An isoleucine sat at the heart of this site, on a largely nonpolar helix face beside a cluster of aspartates. The target was an archaeal NYN domain-containing protein, and its partner was a helical minibinder of 66 residues. All structures and binding outcomes here came from computation, and none from experiment.

Target: MSNRAAVFIDGAYLTKILDVDFGKPKIDLARFSDILCSDYERLRTYYYNCMPYQSCPPTEEERRRFASMDKFVYTLRKLPRFEVKLGRLGCVGGEFIQKRVDIALAADLVRLSCGRMIQKAVIVTGDSDFLPAIEAAKEAGVLVTLYYSQSSIHDELLSAVDESAVMDQELISQVTR

Starting binder: MDIVDRVLDAFLSNYLGLSGEELREKKRREKAGILSYLREMGIDVEAFSPDPLMAVLIVAYRKSQR

Predicted complex (target, then binder):
């Protein structure tokens, strides 16, 4: 069987880390994904996020943020071996809908791992709520690698994965446009 | 009956400690919402064996409590 990896990106986490730790760089997510897979063949990257909040009617700033994210998502969906999964957010929606996107990540991780479609799972998140899905992937024989920032990480998550690496300036510089 | 019902029963009884009517009512509320959401995300729950599906449900529960 080939050495195939999948990349699972918690989009809100990555955005927060880039904004807080790296000065809001614009990054090439395809190159980022390929670097994260190392010498494994990248089967696919999964990117999970929600569209920005909009009030009724939306403010001008909310419209700009939404249009910007919409353009970004459109660009990502054209990339080969990229899937974008967006949580639905209505005018009365909120925090709960955003949390449901994380369920999609967990389900995809478990599906690919237990279906023996990958040999490596690369996960970009700091959230220990994924532990049950990570344990299921490991039980299926998949190597689980975590990329994270020291500024936002739970120790329990670090202890659960097979490998971890800090997203540092060297990595971000390689993928900054 | 179906695999989702069996997994939900086990989750609600073993993880949450529910039984009887309380369990059945909670299952009715949770099952519909979970299935609707997973379908919207394109996830086929029928493709999962019980242990993997349980892991997904526990993640969903932990997220709902925050």
């Amino acid at each position: 069987m080939s050495n195939r990896a999948a990349v699972f990106i918690d989009g809100a986490y990555l955005t927060k880390i880039l904004d807080v730790d790296f000065g809001k760089p614009k990054i090439d997510l395809a190159r980022f994904s390929d670097i994260l897979c190392s010498d494994y063949e990248r089967l696919r990257t999964y990117y999970y996020n929600c569209m920005p909040y909009q009030s009724c009617p939306p403010t001008e700033e909310e419209r700009r943020r939404f249009a910007s994210m919409d353009k970004f998502v459109y660009t990502l969906r054209k990339l080969p071996r990229f899937e974008v999964k967006l949580g639905r957010l209505g005018c009365v929606g909120g925090e709960f809908i955003q949390k449901r996107v994380d369920i999609a990540l967990a389900a995809d991780l478990v599906r690919l791992s237990c279906g023996r479609m990958i040999q490596k799972a690369v996960i970009v998140t700091g959230d220990s709520d994924f532990l049950p899905a990570i344990e299921a992937a490991k039980e299926a024989g998949v190597l689980v690698t975590l990329y994270y920032s020291q500024s936002s990480i739970h120790d329990e998550l670090l202890s659960a994965v097979d490998e971890s690496a800090v997203m540092d300036q060297e990595l971000i510089s390689q993928v900054t446009r | 009956m179906d695999i989702v019902d069996r997994v939900l029963d086990a989750f609600l009884s073993n993880y949450l400690g529910l039984s009887g009517e309380e369990l059945r009512e909670k299952k009715r509320r949770e099952k519909a919402g979970i299935l609707s959401y997973l379908r919207e995300m394109g996830i086929d729950v029928e493709a999962f064996s019980p242990d993997p599906l349980m892991a997904v449900l526990i993640v969903a529960y932990r997220k709902s409590q925050r």

That isoleucine was the target's I103. The binder's third helix lay against it and against A106, A107, V110, F130 and P132, while basic residues near the binder's end met the target's D102, D127 and D129. Every change below was made to the binder, on the best design so far.

The first mutant was V56I/A60V/K63H/R66K. Binder V56 had rested on target A107 and V110, and A60 on I103, while K63 and R66 had formed salt bridges to the aspartates. Applied together, the changes were predicted to be detrimental to binding. No reliable pose emerged. Histidine, usually uncharged, may have been a poor substitute for lysine, but no single change could be blamed.

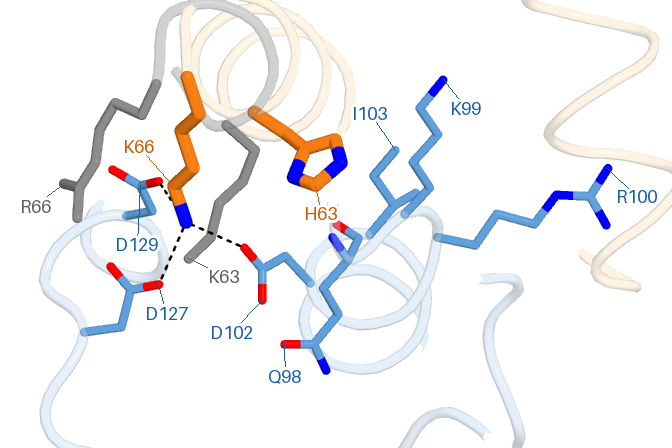
K63H and R66K near target D102, D127 and D129, with old side chains in gray, new ones in orange and target residues in blue. Here and below, any dashes link polar atoms that lie close in one sampled model; the text follows the consensus of the predictions, so the two can differ.

I3K altered a first-helix residue that had no steady contact with the target. Per the model, it probably impaired recognition severely. The binder no longer had a settled placement. Contacts did not explain this, though a charge there might have disturbed the binder's own core.

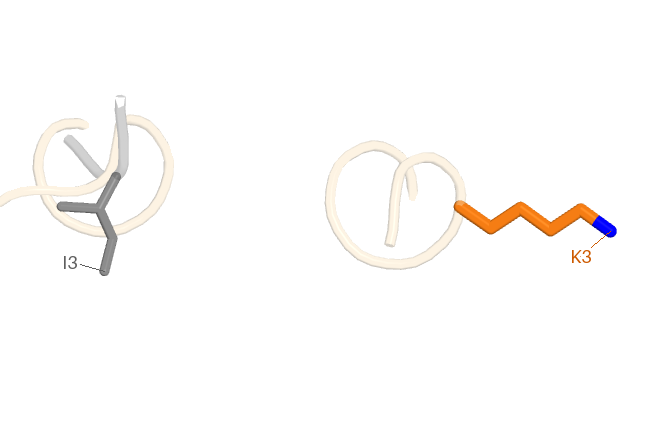
I3K laid onto the earlier pose, with no target residue close enough to draw.

A60P replaced the third-helix alanine lying against target I103. Bearing it, the binder was predicted to bind far less strongly, and its position became uncertain. Proline lacks a backbone amide hydrogen and probably disrupted the helix.

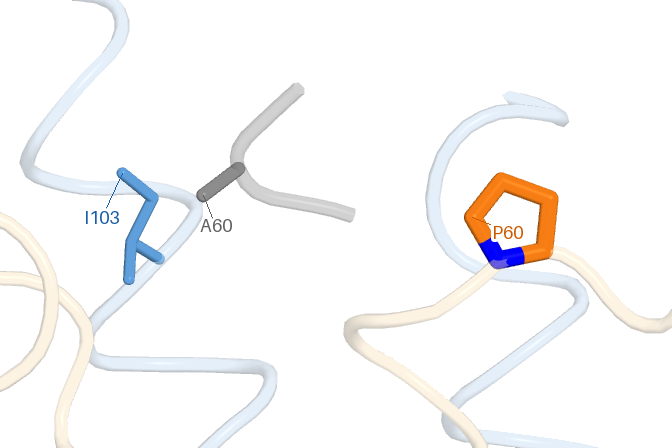
A60P laid onto the earlier pose, beside target I103.

V56A trimmed the side chain that covered target A107 and V110. With this change, affinity was expected to fall sharply. There was no dependable pose, and a lone methyl group was probably too small to fill this nonpolar patch.

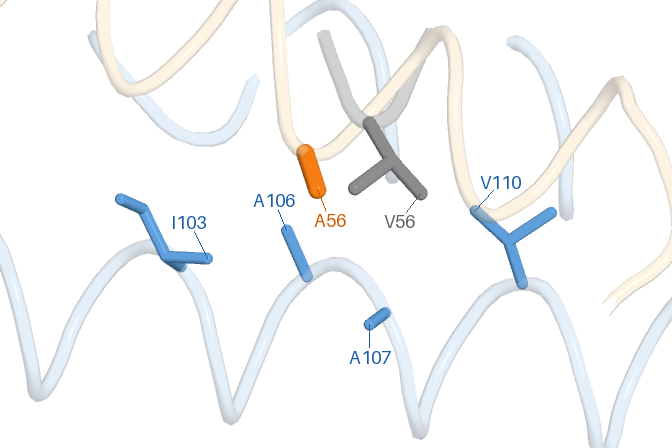
V56A near target I103, A106, A107 and V110.

A55E/A60I/K63W/S64E changed four third-helix residues. A55 had touched target P132, A60 had touched I103, K63 had paired with the aspartates, and S64 had grazed F96. In the prediction, this mutant bound far less strongly than the best design so far. No convincing complex formed. Removing a positive charge and adding negative ones near an acidic patch may have hurt, as may the added bulk.

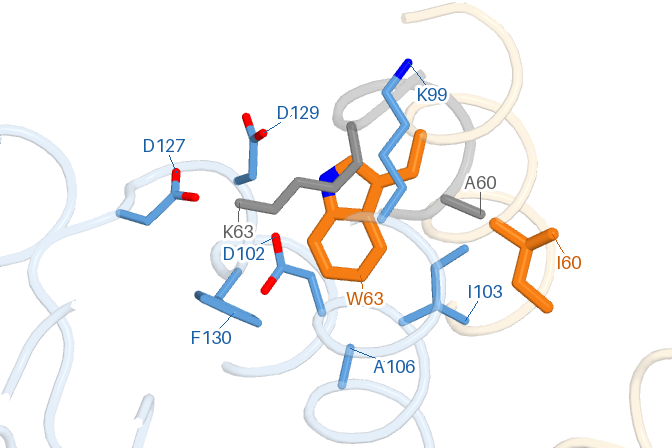
K63W and A60I near target D102, I103, D127 and D129.

In Y37P/E40Q/F48H/R66E, the old Y37 had hydrogen-bonded to the backbone of target R100 and leaned on I103. E40 had paired with R88, F48 had covered A107, V110 and R111, and R66 had paired with D127 and D129. The set was predicted to be highly detrimental to binding and gave no trustworthy pose. A proline within a helix and a glutamate facing aspartates were both plausible causes.

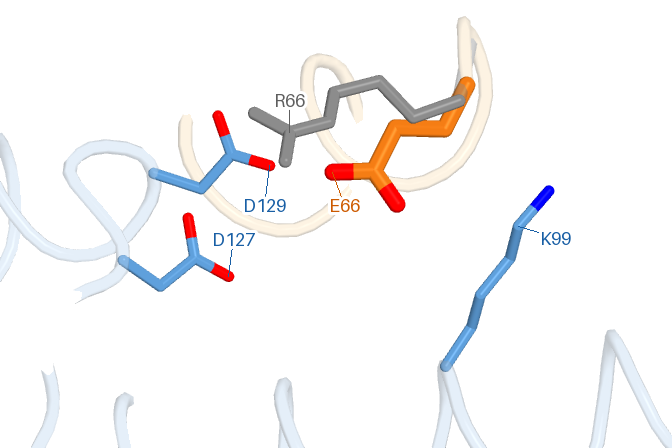
R66E near target K99, D127 and D129.

G33Y/E40Y/P52A/V56M followed. G33 had made no lasting contact, E40 had paired with target R88, P52 had touched V110 and C114, and V56 had touched A107 and V110. According to the model, recognition probably suffered greatly. Without a credible pose, the lost salt bridge could not be separated from possible crowding by larger side chains.

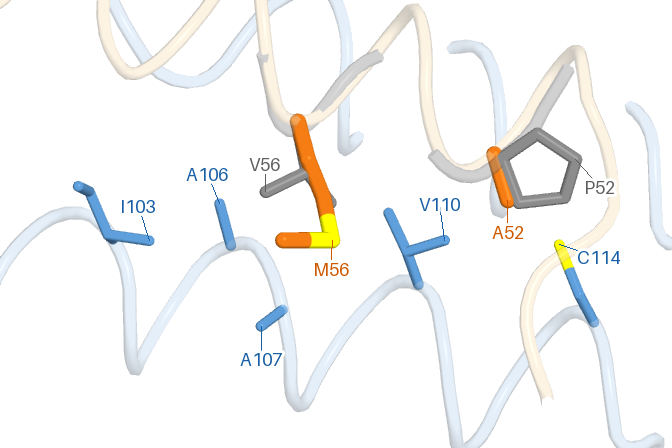
V56M and P52A near target A107, V110 and C114.

F48D replaced the loop phenylalanine lying across target A107, V110 and R111. The binder carrying it was computed to bind far more weakly and found no stable placement. Although R111 offered an opposite charge, a short carboxylate probably could not stand in for a broad nonpolar ring.

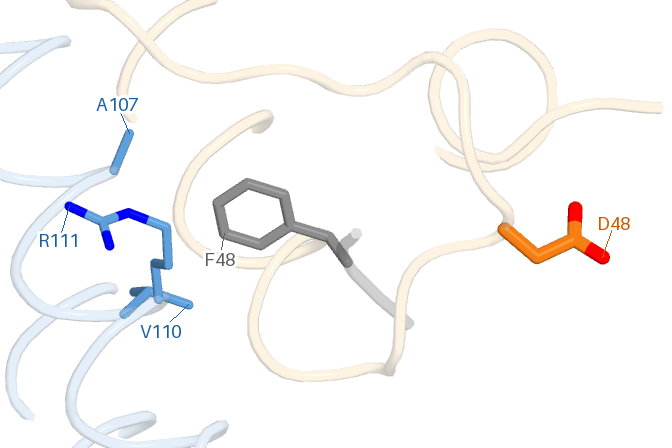
F48D laid onto the earlier pose, near target A107, V110 and R111.

V59P changed the third-helix valine nestled among target A106, F130 and P132. Predicted affinity dropped steeply, and the pose was unresolved. Proline probably distorted the helix just where it needed a close fit.

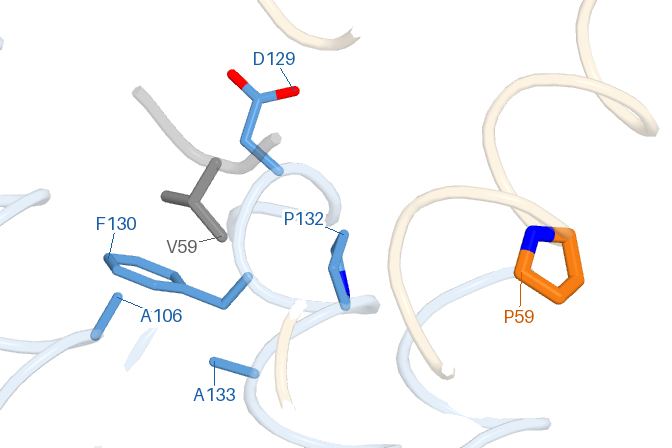
V59P laid onto the earlier pose, near target A106, F130 and P132.

A60Q lengthened the small residue facing target I103. It seemed from the model that this mutant bound far less strongly than the best design so far. No firm pose resulted. Every replacement tried here was larger than alanine, which suggested a shortage of room.

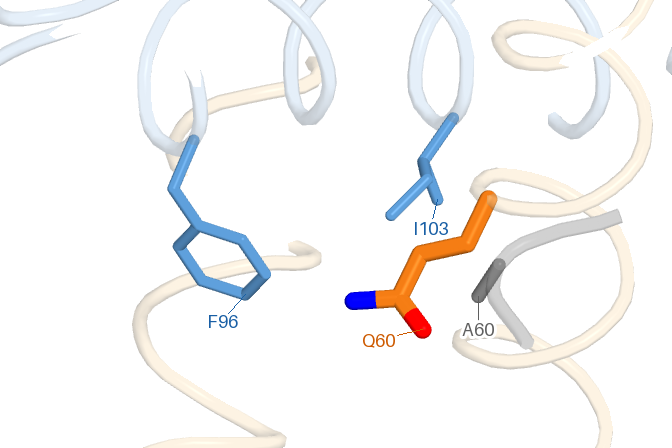
A60Q laid onto the earlier pose, near target F96 and I103.

F48S/R62E/K63Q/R66M replaced the ring over target A107, V110 and R111, along with the basic residues facing the aspartates. R62 had paired with D129 and hydrogen-bonded to the backbone of S128. The combination was predicted to be very harmful to binding, and the complex was left undefined. Losing both nonpolar cover and charge complementarity was a likely reason.

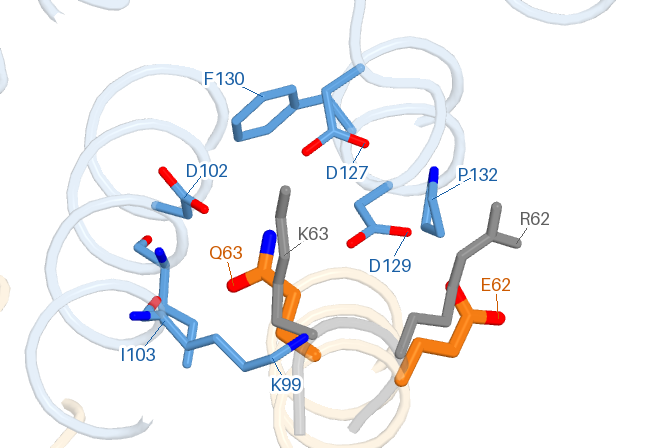
K63Q and R62E near target D102, D127 and D129.

V59F put an aromatic ring where valine had met target A106, F130 and P132. Per the model, it probably weakened recognition greatly. No pose could be trusted. Taken with V59P, this suggested that the pocket needed a particular shape as well as nonpolar character.

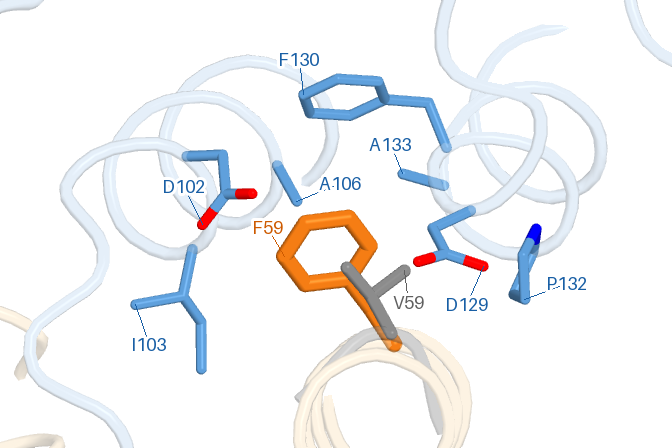
V59F near target A106, F130 and P132.

Y37Q/M41N/P52E/V56I spanned the second and third helices. Y37 had contacted target R100 and I103, M41 had brushed L86 and A104, P52 had touched V110 and C114, and V56 had touched A107 and V110. With these changes, the binder was predicted to bind far more strongly, and all four were carried forward. I56 reached I103 as well as A107 and V110, and E52 kept the proline's partners. Q37 had no steady contact, and N41 only skimmed G87, V101 and D102. Elsewhere, R62 gained P132 and K63 lost D102. Fuller packing by I56 may have helped, but V56I had also been in the first mutant and was never tested alone.

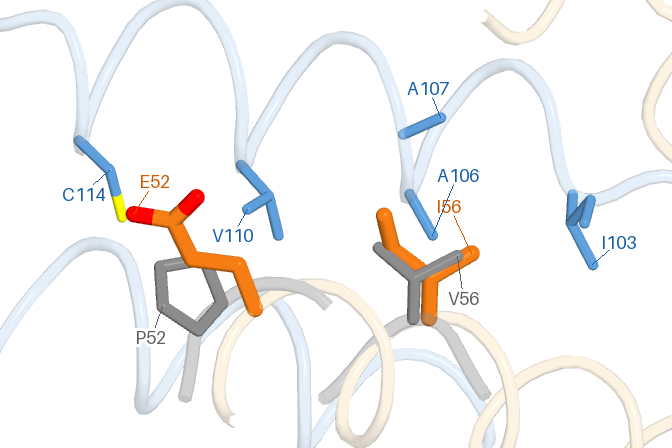
V56I and P52E near target I103, A107, V110 and C114.

In S36A/L38M/A47G/I58E, binder L38 had lain on target I103 and I58 on P132, while S36 and A47 had no regular partners. Affinity was expected to increase, and this became the best design so far. M38 and E58 kept the same partners, A36 and G47 gained none, and R62 lost its salt bridge to D129. The contacts did not account for the gain.

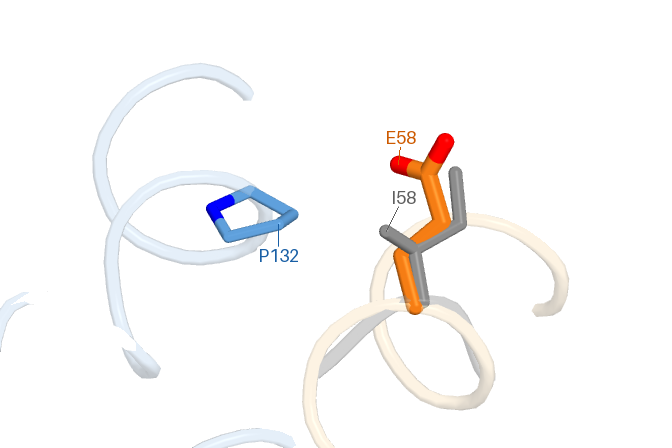
I58E beside target P132.

S13R/M38L/E58K/S64L came next. S13 had made no steady contact, M38 had lain on target I103 and E58 on P132, and S64 had touched F96 and made a backbone hydrogen bond to K99. This mutant appeared in the model to bind less strongly than the best design so far. R13 found no partner and K58 stayed on P132, but L38 only grazed I103 and L64 only grazed K99. F48 lost A107 and A55 lost P132. These losses perhaps outweighed new contacts from E40 to R100 and from N41 to I103 and A104.

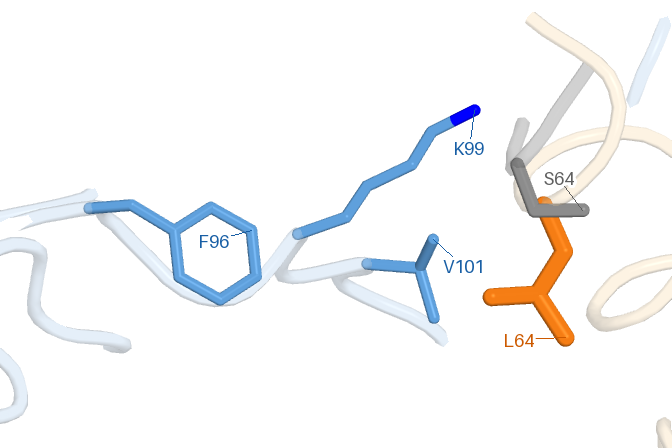
S64L near target F96, K99 and V101.

R66F replaced the terminal arginine that had paired with target D127 and D129. It was predicted to be roughly neutral for binding and was not kept. The pose shifted, and F66 had no steady partner. The terminal salt bridges were apparently dispensable in this design.

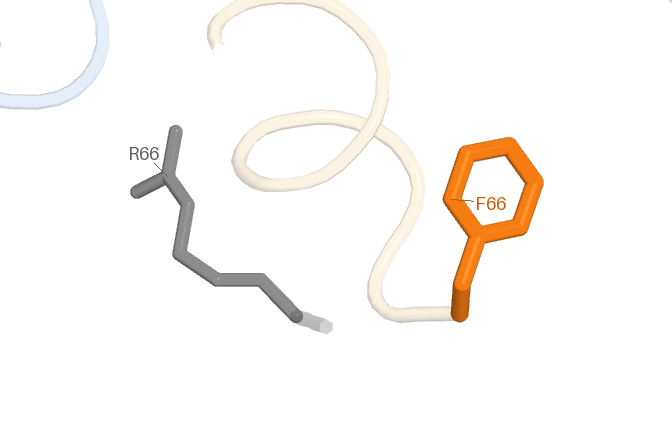
R66F with the old binder laid onto the new pose and no target residue close enough to draw.

K26R changed a second-helix lysine that had no consistent target contact. Per the model, it probably enhanced recognition, and it was carried forward. R26 lay against target E95, perhaps because arginine reaches farther and offers a broader end group. Meanwhile Q37 gained I103, M38 gained A107 and I43 gained R111, while I43 lost I103 and F48 lost A107.

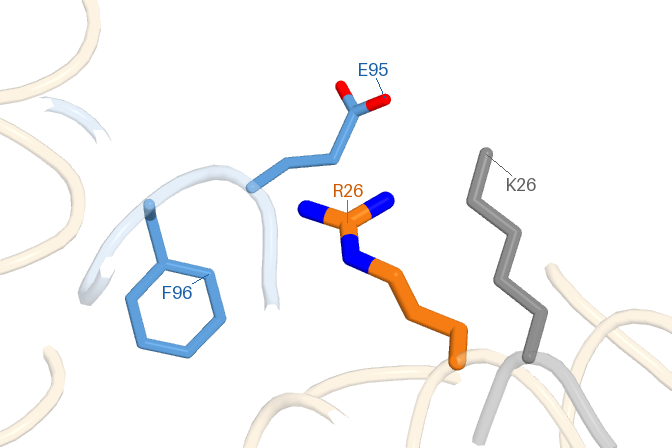
K26R near target E95 and F96, with the old binder laid onto the new pose.

In I43V/E58M/V59I/R66W, the old I43 had touched target A107 and R111, E58 had touched P132, V59 had sat among A106, F130 and P132, and R66 had paired with D129. Affinity was expected to decrease greatly, and no reliable pose remained. Crowding at position 59 would fit the V59F result, though it was not isolated here.

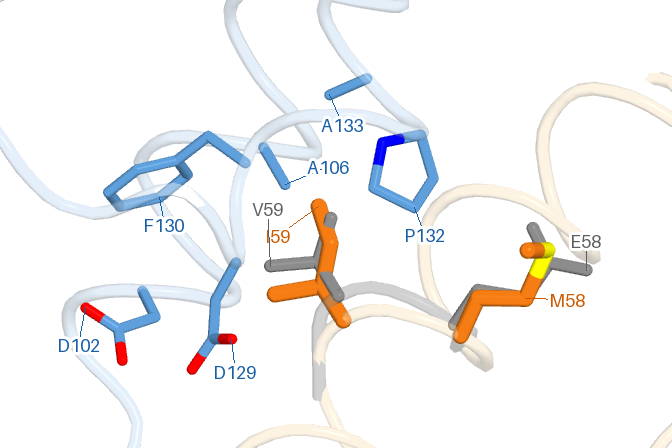
V59I and E58M near target A106, F130 and P132.

The best design overall was the one completed by K26R, which also carried Y37Q/M41N/P52E/V56I and S36A/L38M/A47G/I58E. It had a confidently modelled interface and was predicted to bind far better than the start.

Final binder: MDIVDRVLDAFLSNYLGLSGEELRERKRREKAGILAQMRENGIDVEGFSPDELMAILEVAYRKSQR

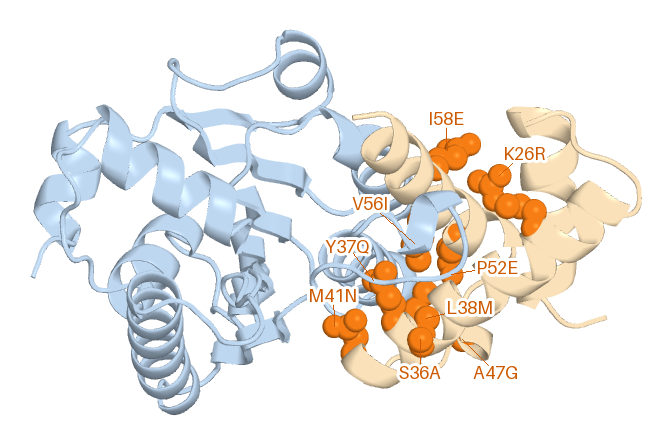
The final complex, with the target in pale blue, the binder in pale orange and side chains that differ from the start as orange spheres.

For this target, the predictions favored a closely fitted nonpolar center on the binder. That meant a branched side chain at 56 over target I103, A107 and V110, valine at 59 among A106, F130 and P132, a small alanine at 60, and phenylalanine at 48 over V110 and R111. Around that center, the best design placed arginine at 26 against target E95, glutamine at 37 on the backbone of V101 and I103, and glutamate at 40 against R88. Basic residues at 62 and 63 faced D129 and D127, although their value was never isolated. Positions 52 and 58 accepted glutamate, and 66 tolerated the loss of its charge. The predictions argued against proline inside the third helix, extra bulk at 59 or 60, shrinking 56, and putting a charge at 48 or at position 3, away from the interface.